# Nanobody design against a Roseibium HPt domain-containing protein

Target sequence: MAQAKRAVSVAAKQAAPPVDLVQLATSTMGNRDLELQILQMFRTQSRDMLARLSRESDPGARKDLAHTLKGSARALGAAGVASACQSIEDALNRGEEPPLAALAQAVDEATVYIDSLVS

Starting nanobody (VHH), numbered sequentially along the chain: QVQLVESGGGLVQAGGSLRLSCAASGSIASFNALGWYRQAPGKQRELVAVILKRGVTFYADSVEGRSTISSDNAKNTVYLQLSSLKPEDTAVYYCNARRRSEDDPGVGYDYWGQGTQVTVSS

The predicted pose of the binder on its target:
């Protein structure tokens, strides 16, 4: 019972879309045109910030980039991107190599999803 | 009802900078989204920049890297700083504010300013 409930919860969480449209609607007051425009802007910004994170060598500057992207992702319900940014911040706080591949995957998944909504 | 009044437009040389201001007649802290739109002659109005509740900002690709939207709750004013201006930035710029309908939960209303002309000469 507990194992089946836990497995179902994990599967449902992983099956959730990369952008939570209910959360997005809350942030935009349900205006569909604004939602789509913000999603396009987020796609561009998230790819840019990932590239900057990959190039940046200063741990403090890397934390700032991750923190900023995390905030934008949370506002739009991009939980996978936000979670990957949190993991990067946590790794940098421990002086460890941040898991950039996980962020790249999360950004790619969000981007593909956004492309399907705006095209 | 809230009134929005834009200012700071004008004629500027390419490569120059402008700061647009949008003064609101009431508290801007009550709005869920504050934004700047622009409309060039014969074109559709387009979103330039938006600031959401809690300060998260987004920018159109055409101004990314050379624009900053901000707000000052004490002055009930929203700003758009544009730099490295190009002739393509020539447009009427409009301030927009969005918030929840008082009568219908879940329905949002838009408030628009009258616009300020920006002309960028090459």
């Amino acid at each position: 019972m507990a194992q089946a409930k836990r497995a179902v919860s994990v599967a449902a969480k992983q099956a959730a879309p990369p952008v939570d449209l209910v959360q997005l609607a809350t942030s935009t007051m349900g205006n569909r045109d604004l939602e789509l425009q913000i999603l396009q802007m987020f796609r561009t910004q998230s790819r840019d910030m990932l590239a900057r994170l990959s190039r940046e060598s200063d741990p403090g500057a890397r934390k700032d980039l991750a923190h900023t992207l995390k905030g934008s992702a949370r506002a739009l319900g991009a939980a996978g991107v936000a979670s990957a940014c949190q993991s990067i911040e946590d790794a940098l706080n421990r002086g460890e190599e941040p898991p950039l591949a996980a962020l790249a995957q999360a950004v790619d998944e969000a981007t593909v999803y956004i492309d399907s909504l705006v095209s | 009802q809230v009134q929005l009044v834009e200012s700071g437009g004008g004629l500027v040389q390419a490569g120059g900078s402008l700061r647009l201001s949008c003064a609101a007649s009431g508290s801007i802290a009550s709005f869920n989204a504050l934004g700047w739109y622009r409309q060039a002659p014969g074109k559709q109005r387009e979103l330039v920049a938006v600031i959401l509740k809690r300060g998260v900002t987004f920018y159109a690709d055409s101004v990314e890297g050379r624009s900053t939207i901000s707000s000052d709750n004490a002055k009930n004013t929203v700003y758009l700083q544009l730099s490295s201006l190009k002739p393509e930035d020539t447009a009427v710029y409009y301030c927009n504010a969005r918030r929840r309908s008082e009568d219908d939960p879940g329905v949002g209303y838009d408030y628009w300013g009258q616009g300020t002309q920006v002309t960028v000469s090459s």

All structures and binding effects here are computational predictions, with no experimental measurements behind them.

## CDR2 and the target helices

Trial 1 makes V56I and F58S in CDR2 and R100K in CDR3. V56 touches target S72 and A75, F58 lies against target I38, M41, F42, S72 and L76, and R100 meets target M29. The variant ranks far worse than the starting design. It has no reliably modelled binding position, so new contacts cannot be read. Stripping the phenyl ring from a largely hydrophobic patch is a plausible cause, though the edits are not separated.

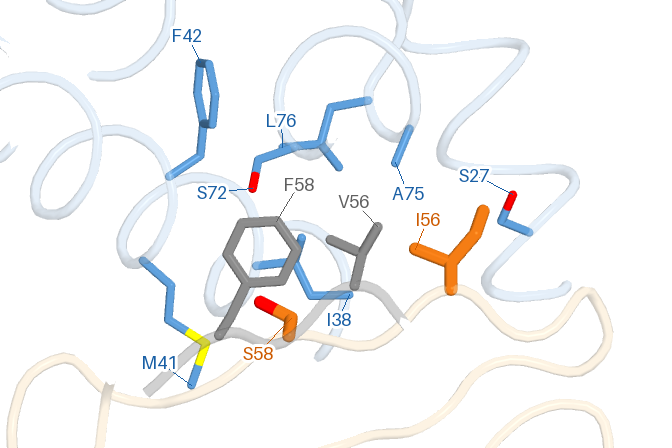
F58S and V56I near target I38, M41, F42, S72 and L76, with old side chains gray, new ones orange and target residues blue. Throughout, dashed lines are the polar contacts of just the one model drawn; the text counts only contacts that most of the models share.

## CDR1, CDR3 and the loop around target M29

Trial 2 brings G106V and D110E to CDR3. G106 makes no lasting contact, and D110 only grazes target N31. The ranking is essentially unchanged, and the starting design stays. Neither new residue settles against the target, which probably explains the indifference.

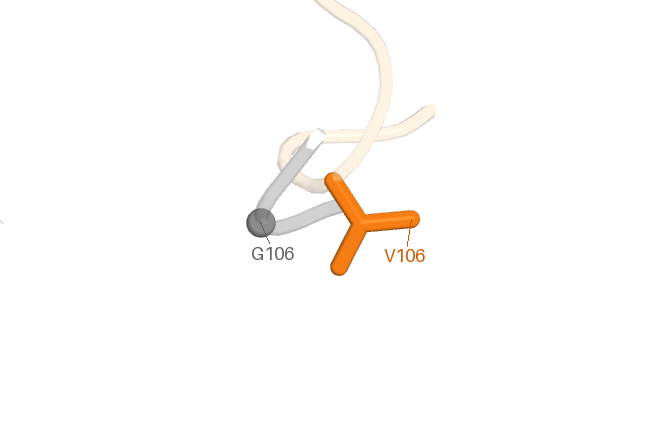
G106V, with no target residue close enough to be drawn.

Trial 3 combines N32K in CDR1 with E102R and Y109D in CDR3. Of the old residues, only N32 has a steady contact, with target M29. This design ranks better, and all three edits are carried forward. K32 still meets M29, while R102 and D109 stay free. Elsewhere, binder R98 now rests on M29, and the binder's Y59 backbone hydrogen-bonds to target Q45. The benefit may be indirect and cannot be assigned to one edit.

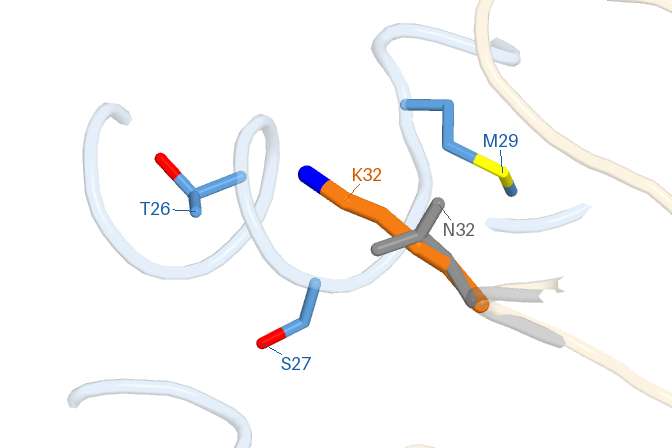
N32K beside target T26, S27 and M29.

Trial 4 adds K53A in CDR2 and G108V in CDR3, replacing residues that do not engage the target. The result is expected to be a stronger binder and becomes the best design so far. A53 remains uninvolved, but V108 reaches target M29, whose contact with binder R98 fades. Binder V56 also gains target G71. Valine offers methionine a nonpolar surface that glycine lacks, a likely benefit, although K53A may contribute.

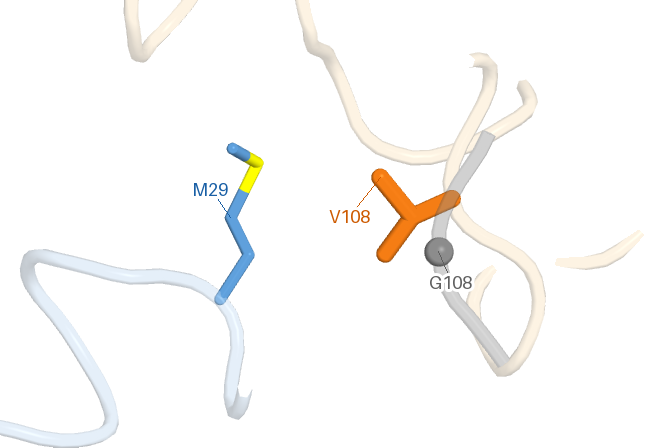
G108V next to target M29.

## Across both patches

Trial 5 tries F58M and R98A. F58 spans the hydrophobic patch on the target helices, while R98 brushes target M29, N31 and L34. A much weaker binder is predicted, and both edits are dropped. M58 keeps target M41, F42 and L76 but loses I38 and S72, and A98 contacts M29. The binder's L47 backbone gains a hydrogen bond to target Q37, but the V56 contact with target G71 and the Y59 bond to target Q45 disappear. Flexible methionine may fill the patch less well than a ring, though R98A could share responsibility.

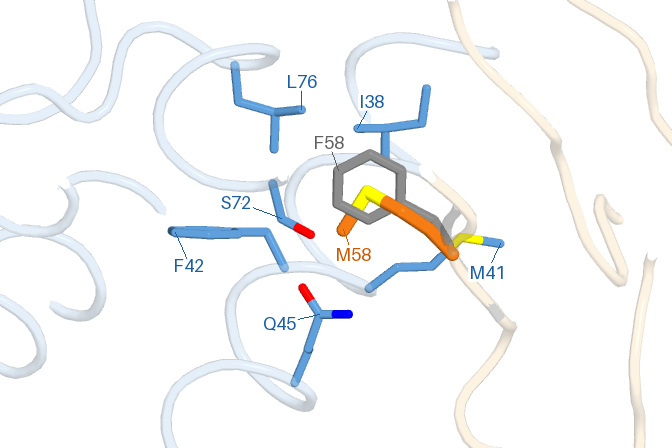
F58M among target I38, M41, F42, Q45, S72 and L76.

Trial 6 pairs A33I in CDR1 with Y59A in CDR2. A33 only skims target M29 and L34, and the Y59 backbone bonds to target Q45. The pair ranks better and joins the best design so far. I33 fits against target T28, M29 and L34, plausibly filling space that alanine leaves empty. A59 merely grazes target M41, but Q45 now hydrogen-bonds to the binder's T57 backbone and touches F58. Either change could be helping.

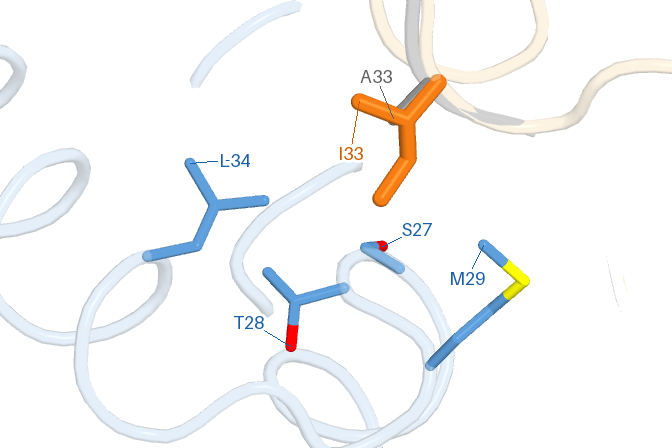
A33I beside target S27, T28, M29 and L34.

Trial 7 introduces K32D, I33F and R98H. K32 touches target M29, I33 sits against target T28, M29 and L34, and R98 is at the fringe of the same area. The variant ranks worse and is set aside. D32 keeps M29, but F33 holds only L34. H98 hydrogen-bonds to the backbone of target S27, which binder L52 also reaches, while binder V50 loses target I38. The rigid ring may fit this corner less well than isoleucine, but the charge changes could matter too.

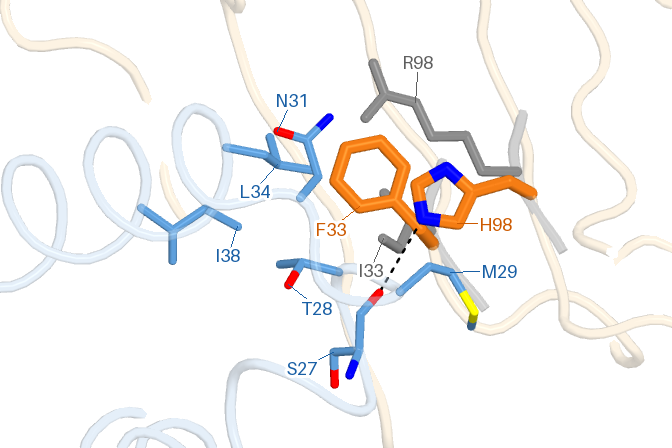
I33F and R98H near target S27, T28, M29, N31, L34 and I38.

Trial 8 changes two CDR3 arginines through R98Y and R100G. R98 lightly touches target M29, N31 and L34, and R100 lies against M29. Predicted binding is weaker, so neither edit stays. Y98 makes fuller contact with M29 and N31, while G100 hardly reaches M29. Tyrosine may fail to make up for the lost side chain at 100, and glycine may also loosen the loop.

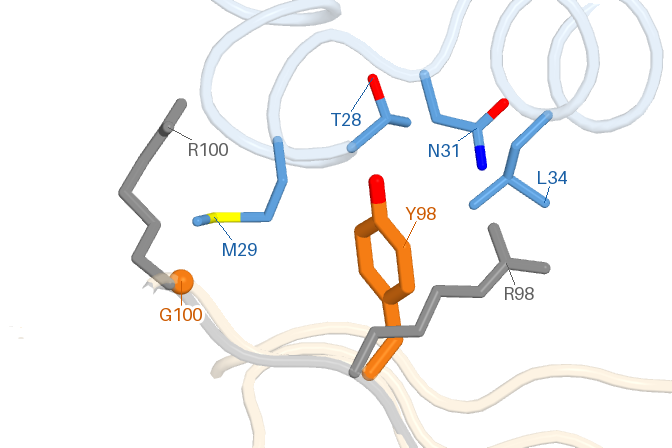
R98Y and R100G around target T28, M29, N31 and L34.

Trial 9 makes L52F, T57K and F58S, all in CDR2. L52 contacts target I38, the T57 backbone bonds to target Q45, and F58 covers the helical patch. This variant ranks far worse and is discarded. F52 touches I38 and adds target L76, but K57 disengages, S58 retains only target M41, and binder V50 loses I38. Serine is probably too small and polar for the patch, and a ring at 52 does not appear to compensate.

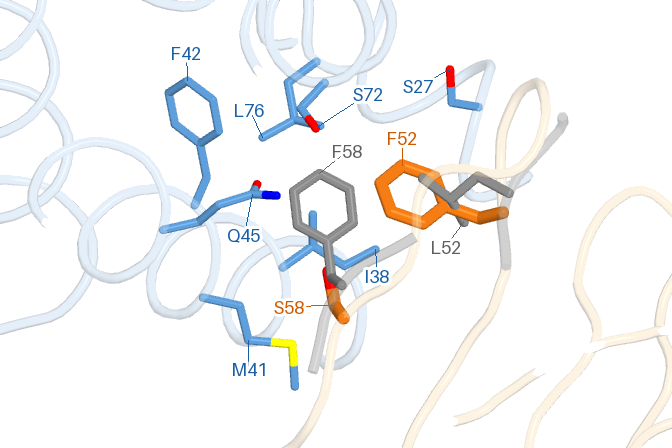
F58S and L52F near target I38, M41, F42, Q45, S72 and L76.

Trial 10 tests K32Y and R99F. K32 rests on target M29, which R99 only brushes. The design is expected to be a weaker binder and is not kept. Y32 hydrogen-bonds to the backbone of target T26 and M29 and lies along target S27, T28 and M29, while F99 has no stable contact. These richer contacts do not explain the decline. An exposed phenylalanine or the loss of two positive charges might.

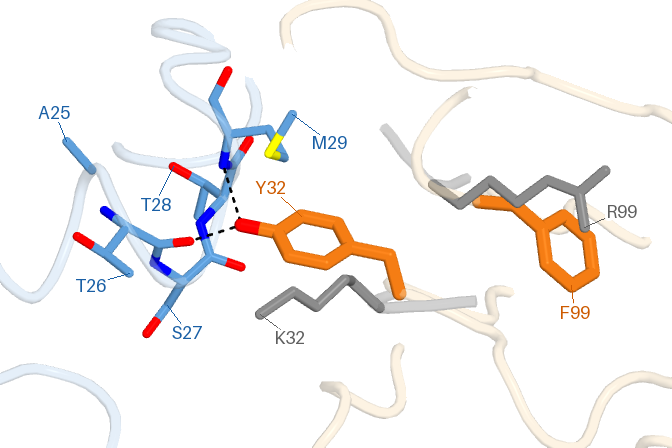
K32Y and R99F near target A25, T26, S27, T28 and M29.

## Position 58 and the CDR3 arginines

Trial 11 combines F58Q, R98Q and R100T. F58 contacts target I38, M41, F42, Q45, S72 and L76, R100 meets target M29, and R98 grazes the M29 area. The ranking is far worse, and the edits are dropped. Q58 touches M41 and F42 and hydrogen-bonds to Q45 and the F42 backbone, but loses I38, S72 and L76. Q98 and T100 make only faint contact. Binder V50 loses I38, and binder T57 its bond to Q45. The new hydrogen bonds seem a poor exchange for buried nonpolar surface.

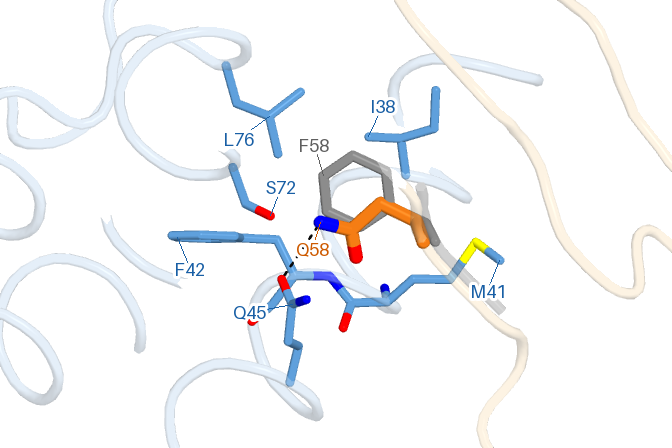
F58Q among target I38, M41, F42, Q45, S72 and L76.

Trial 12 makes A59Y, a return to the original tyrosine, and R98K. A59 skims target M41, and R98 skims target M29, N31 and L34. It ranks about level with the best design so far, which stays. The backbone bond to target Q45 moves from binder T57 back to Y59, binder F58 loses Q45, and K98 remains peripheral. The two arrangements look interchangeable, which suggests, without isolating it, that A33I mattered more in trial 6.

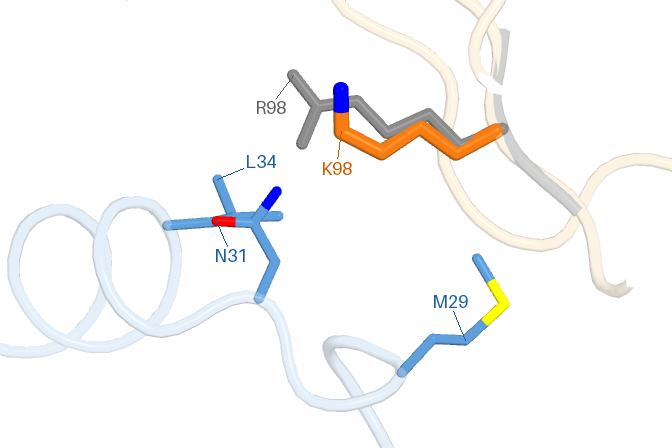
R98K near target M29, N31 and L34.

Trial 13 applies F58N and R100Y, replacing the ring on the target's helical patch and the arginine against target M29. A far weaker binder is expected, and neither edit is kept. The model finds no dependable placement for this nanobody. Short, polar asparagine probably suits the patch poorly, though a cost from Y100 cannot be excluded.

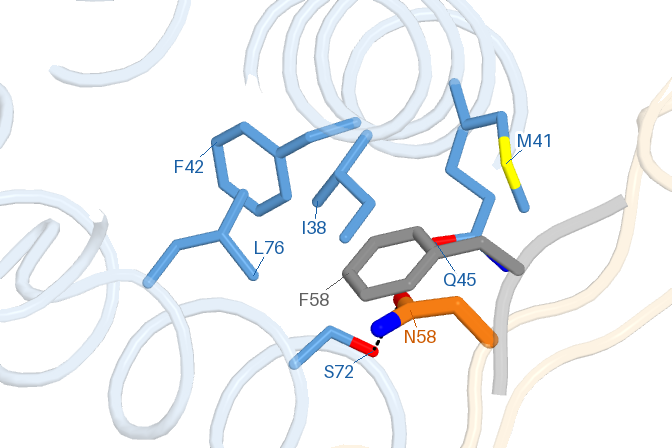
F58N with target I38, M41, F42, Q45, S72 and L76.

Trial 14 makes F58L and R100H, where F58 again covers the helical patch and R100 meets target M29. The ranking barely moves, so the best design so far stands. L58 keeps target I38, M41, F42 and Q45 while giving up S72 and L76. H100 maintains the M29 contact, and binder E64 gains target T44. Leucine seems to preserve the essential hydrophobic contacts, including I38, which methionine, serine and glutamine at 58 all miss.

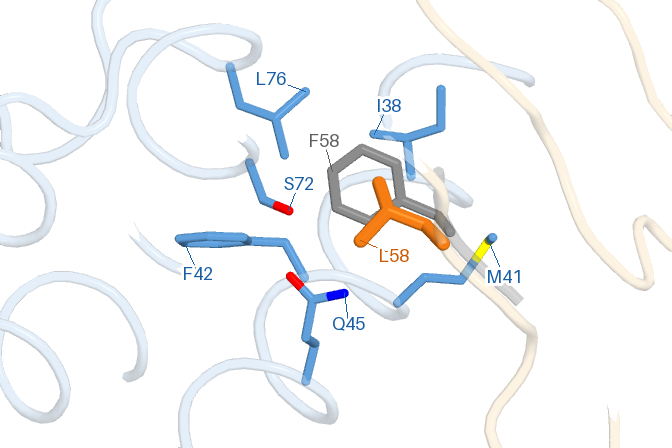
F58L among target I38, M41, F42, Q45, S72 and L76.

Trial 15 pairs L52W with F58I. L52 touches target I38, beside F58 on the helical patch. The variant ranks far worse and is not adopted. W52 spreads over target L24, S27, T28, I38, A75 and L76, but I58 keeps only target M41 and F42. Binder V56 loses target S72, and binder T57 its bond to target Q45. Isoleucine branches nearer the backbone than leucine and may fit poorly, or the bulky tryptophan may displace CDR2.

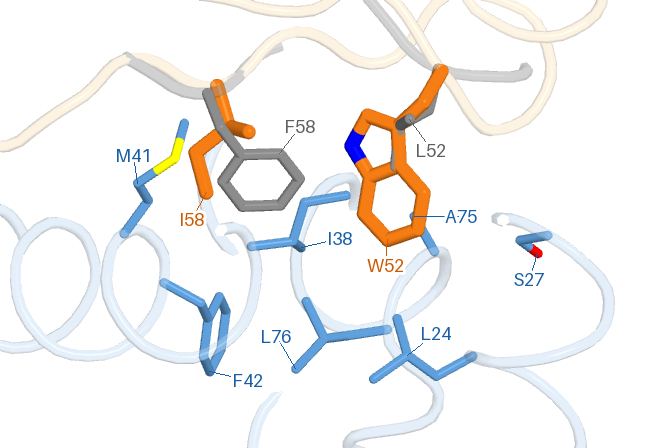
F58I and L52W near target L24, S27, I38, M41, F42, A75 and L76.

## The resulting interface

The overall best is the design from trial 6, carrying N32K, A33I, K53A, Y59A, E102R, G108V and Y109D. It ranks far better than the start, and its interface is confidently predicted.

Its sequence: QVQLVESGGGLVQAGGSLRLSCAASGSIASFKILGWYRQAPGKQRELVAVILARGVTFAADSVEGRSTISSDNAKNTVYLQLSSLKPEDTAVYYCNARRRSRDDPGVVDDYWGQGTQVTVSS

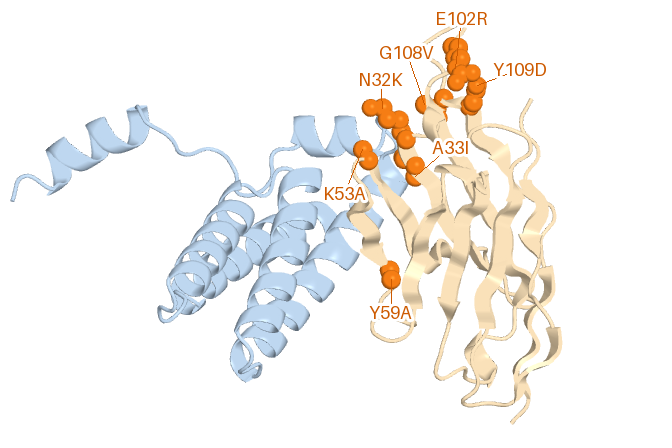
The whole final complex, with the target pale blue, the binder pale orange and side chains that differ from the start as orange spheres.

On the target helices, the predictions favor phenylalanine at binder position 58, covering target I38, M41, F42 and L76, with leucine a possible substitute. Aliphatic binder residues surround it: V50 and L52 on target I38, V56 on target G71, S72 and A75, and framework L47 on target Q37 and M41. Target Q45 accepts a backbone partner at either binder 57 or 59, and framework D61 hydrogen-bonds to target T44. Binder E64 sits near the like-charged target D48, a pairing no trial edits.

Around target M29, the predictions favor branched nonpolar side chains, I33 and V108, alongside K32 and a residue at 100 that keeps contact, such as arginine or histidine.

They disfavor combinations that put a polar residue, methionine or isoleucine at 58, or an aromatic ring at 32, 33 or 52, although each was tried alongside other edits. Extra contacts or hydrogen bonds do not appear to pay when they cost coverage of target I38 or M29.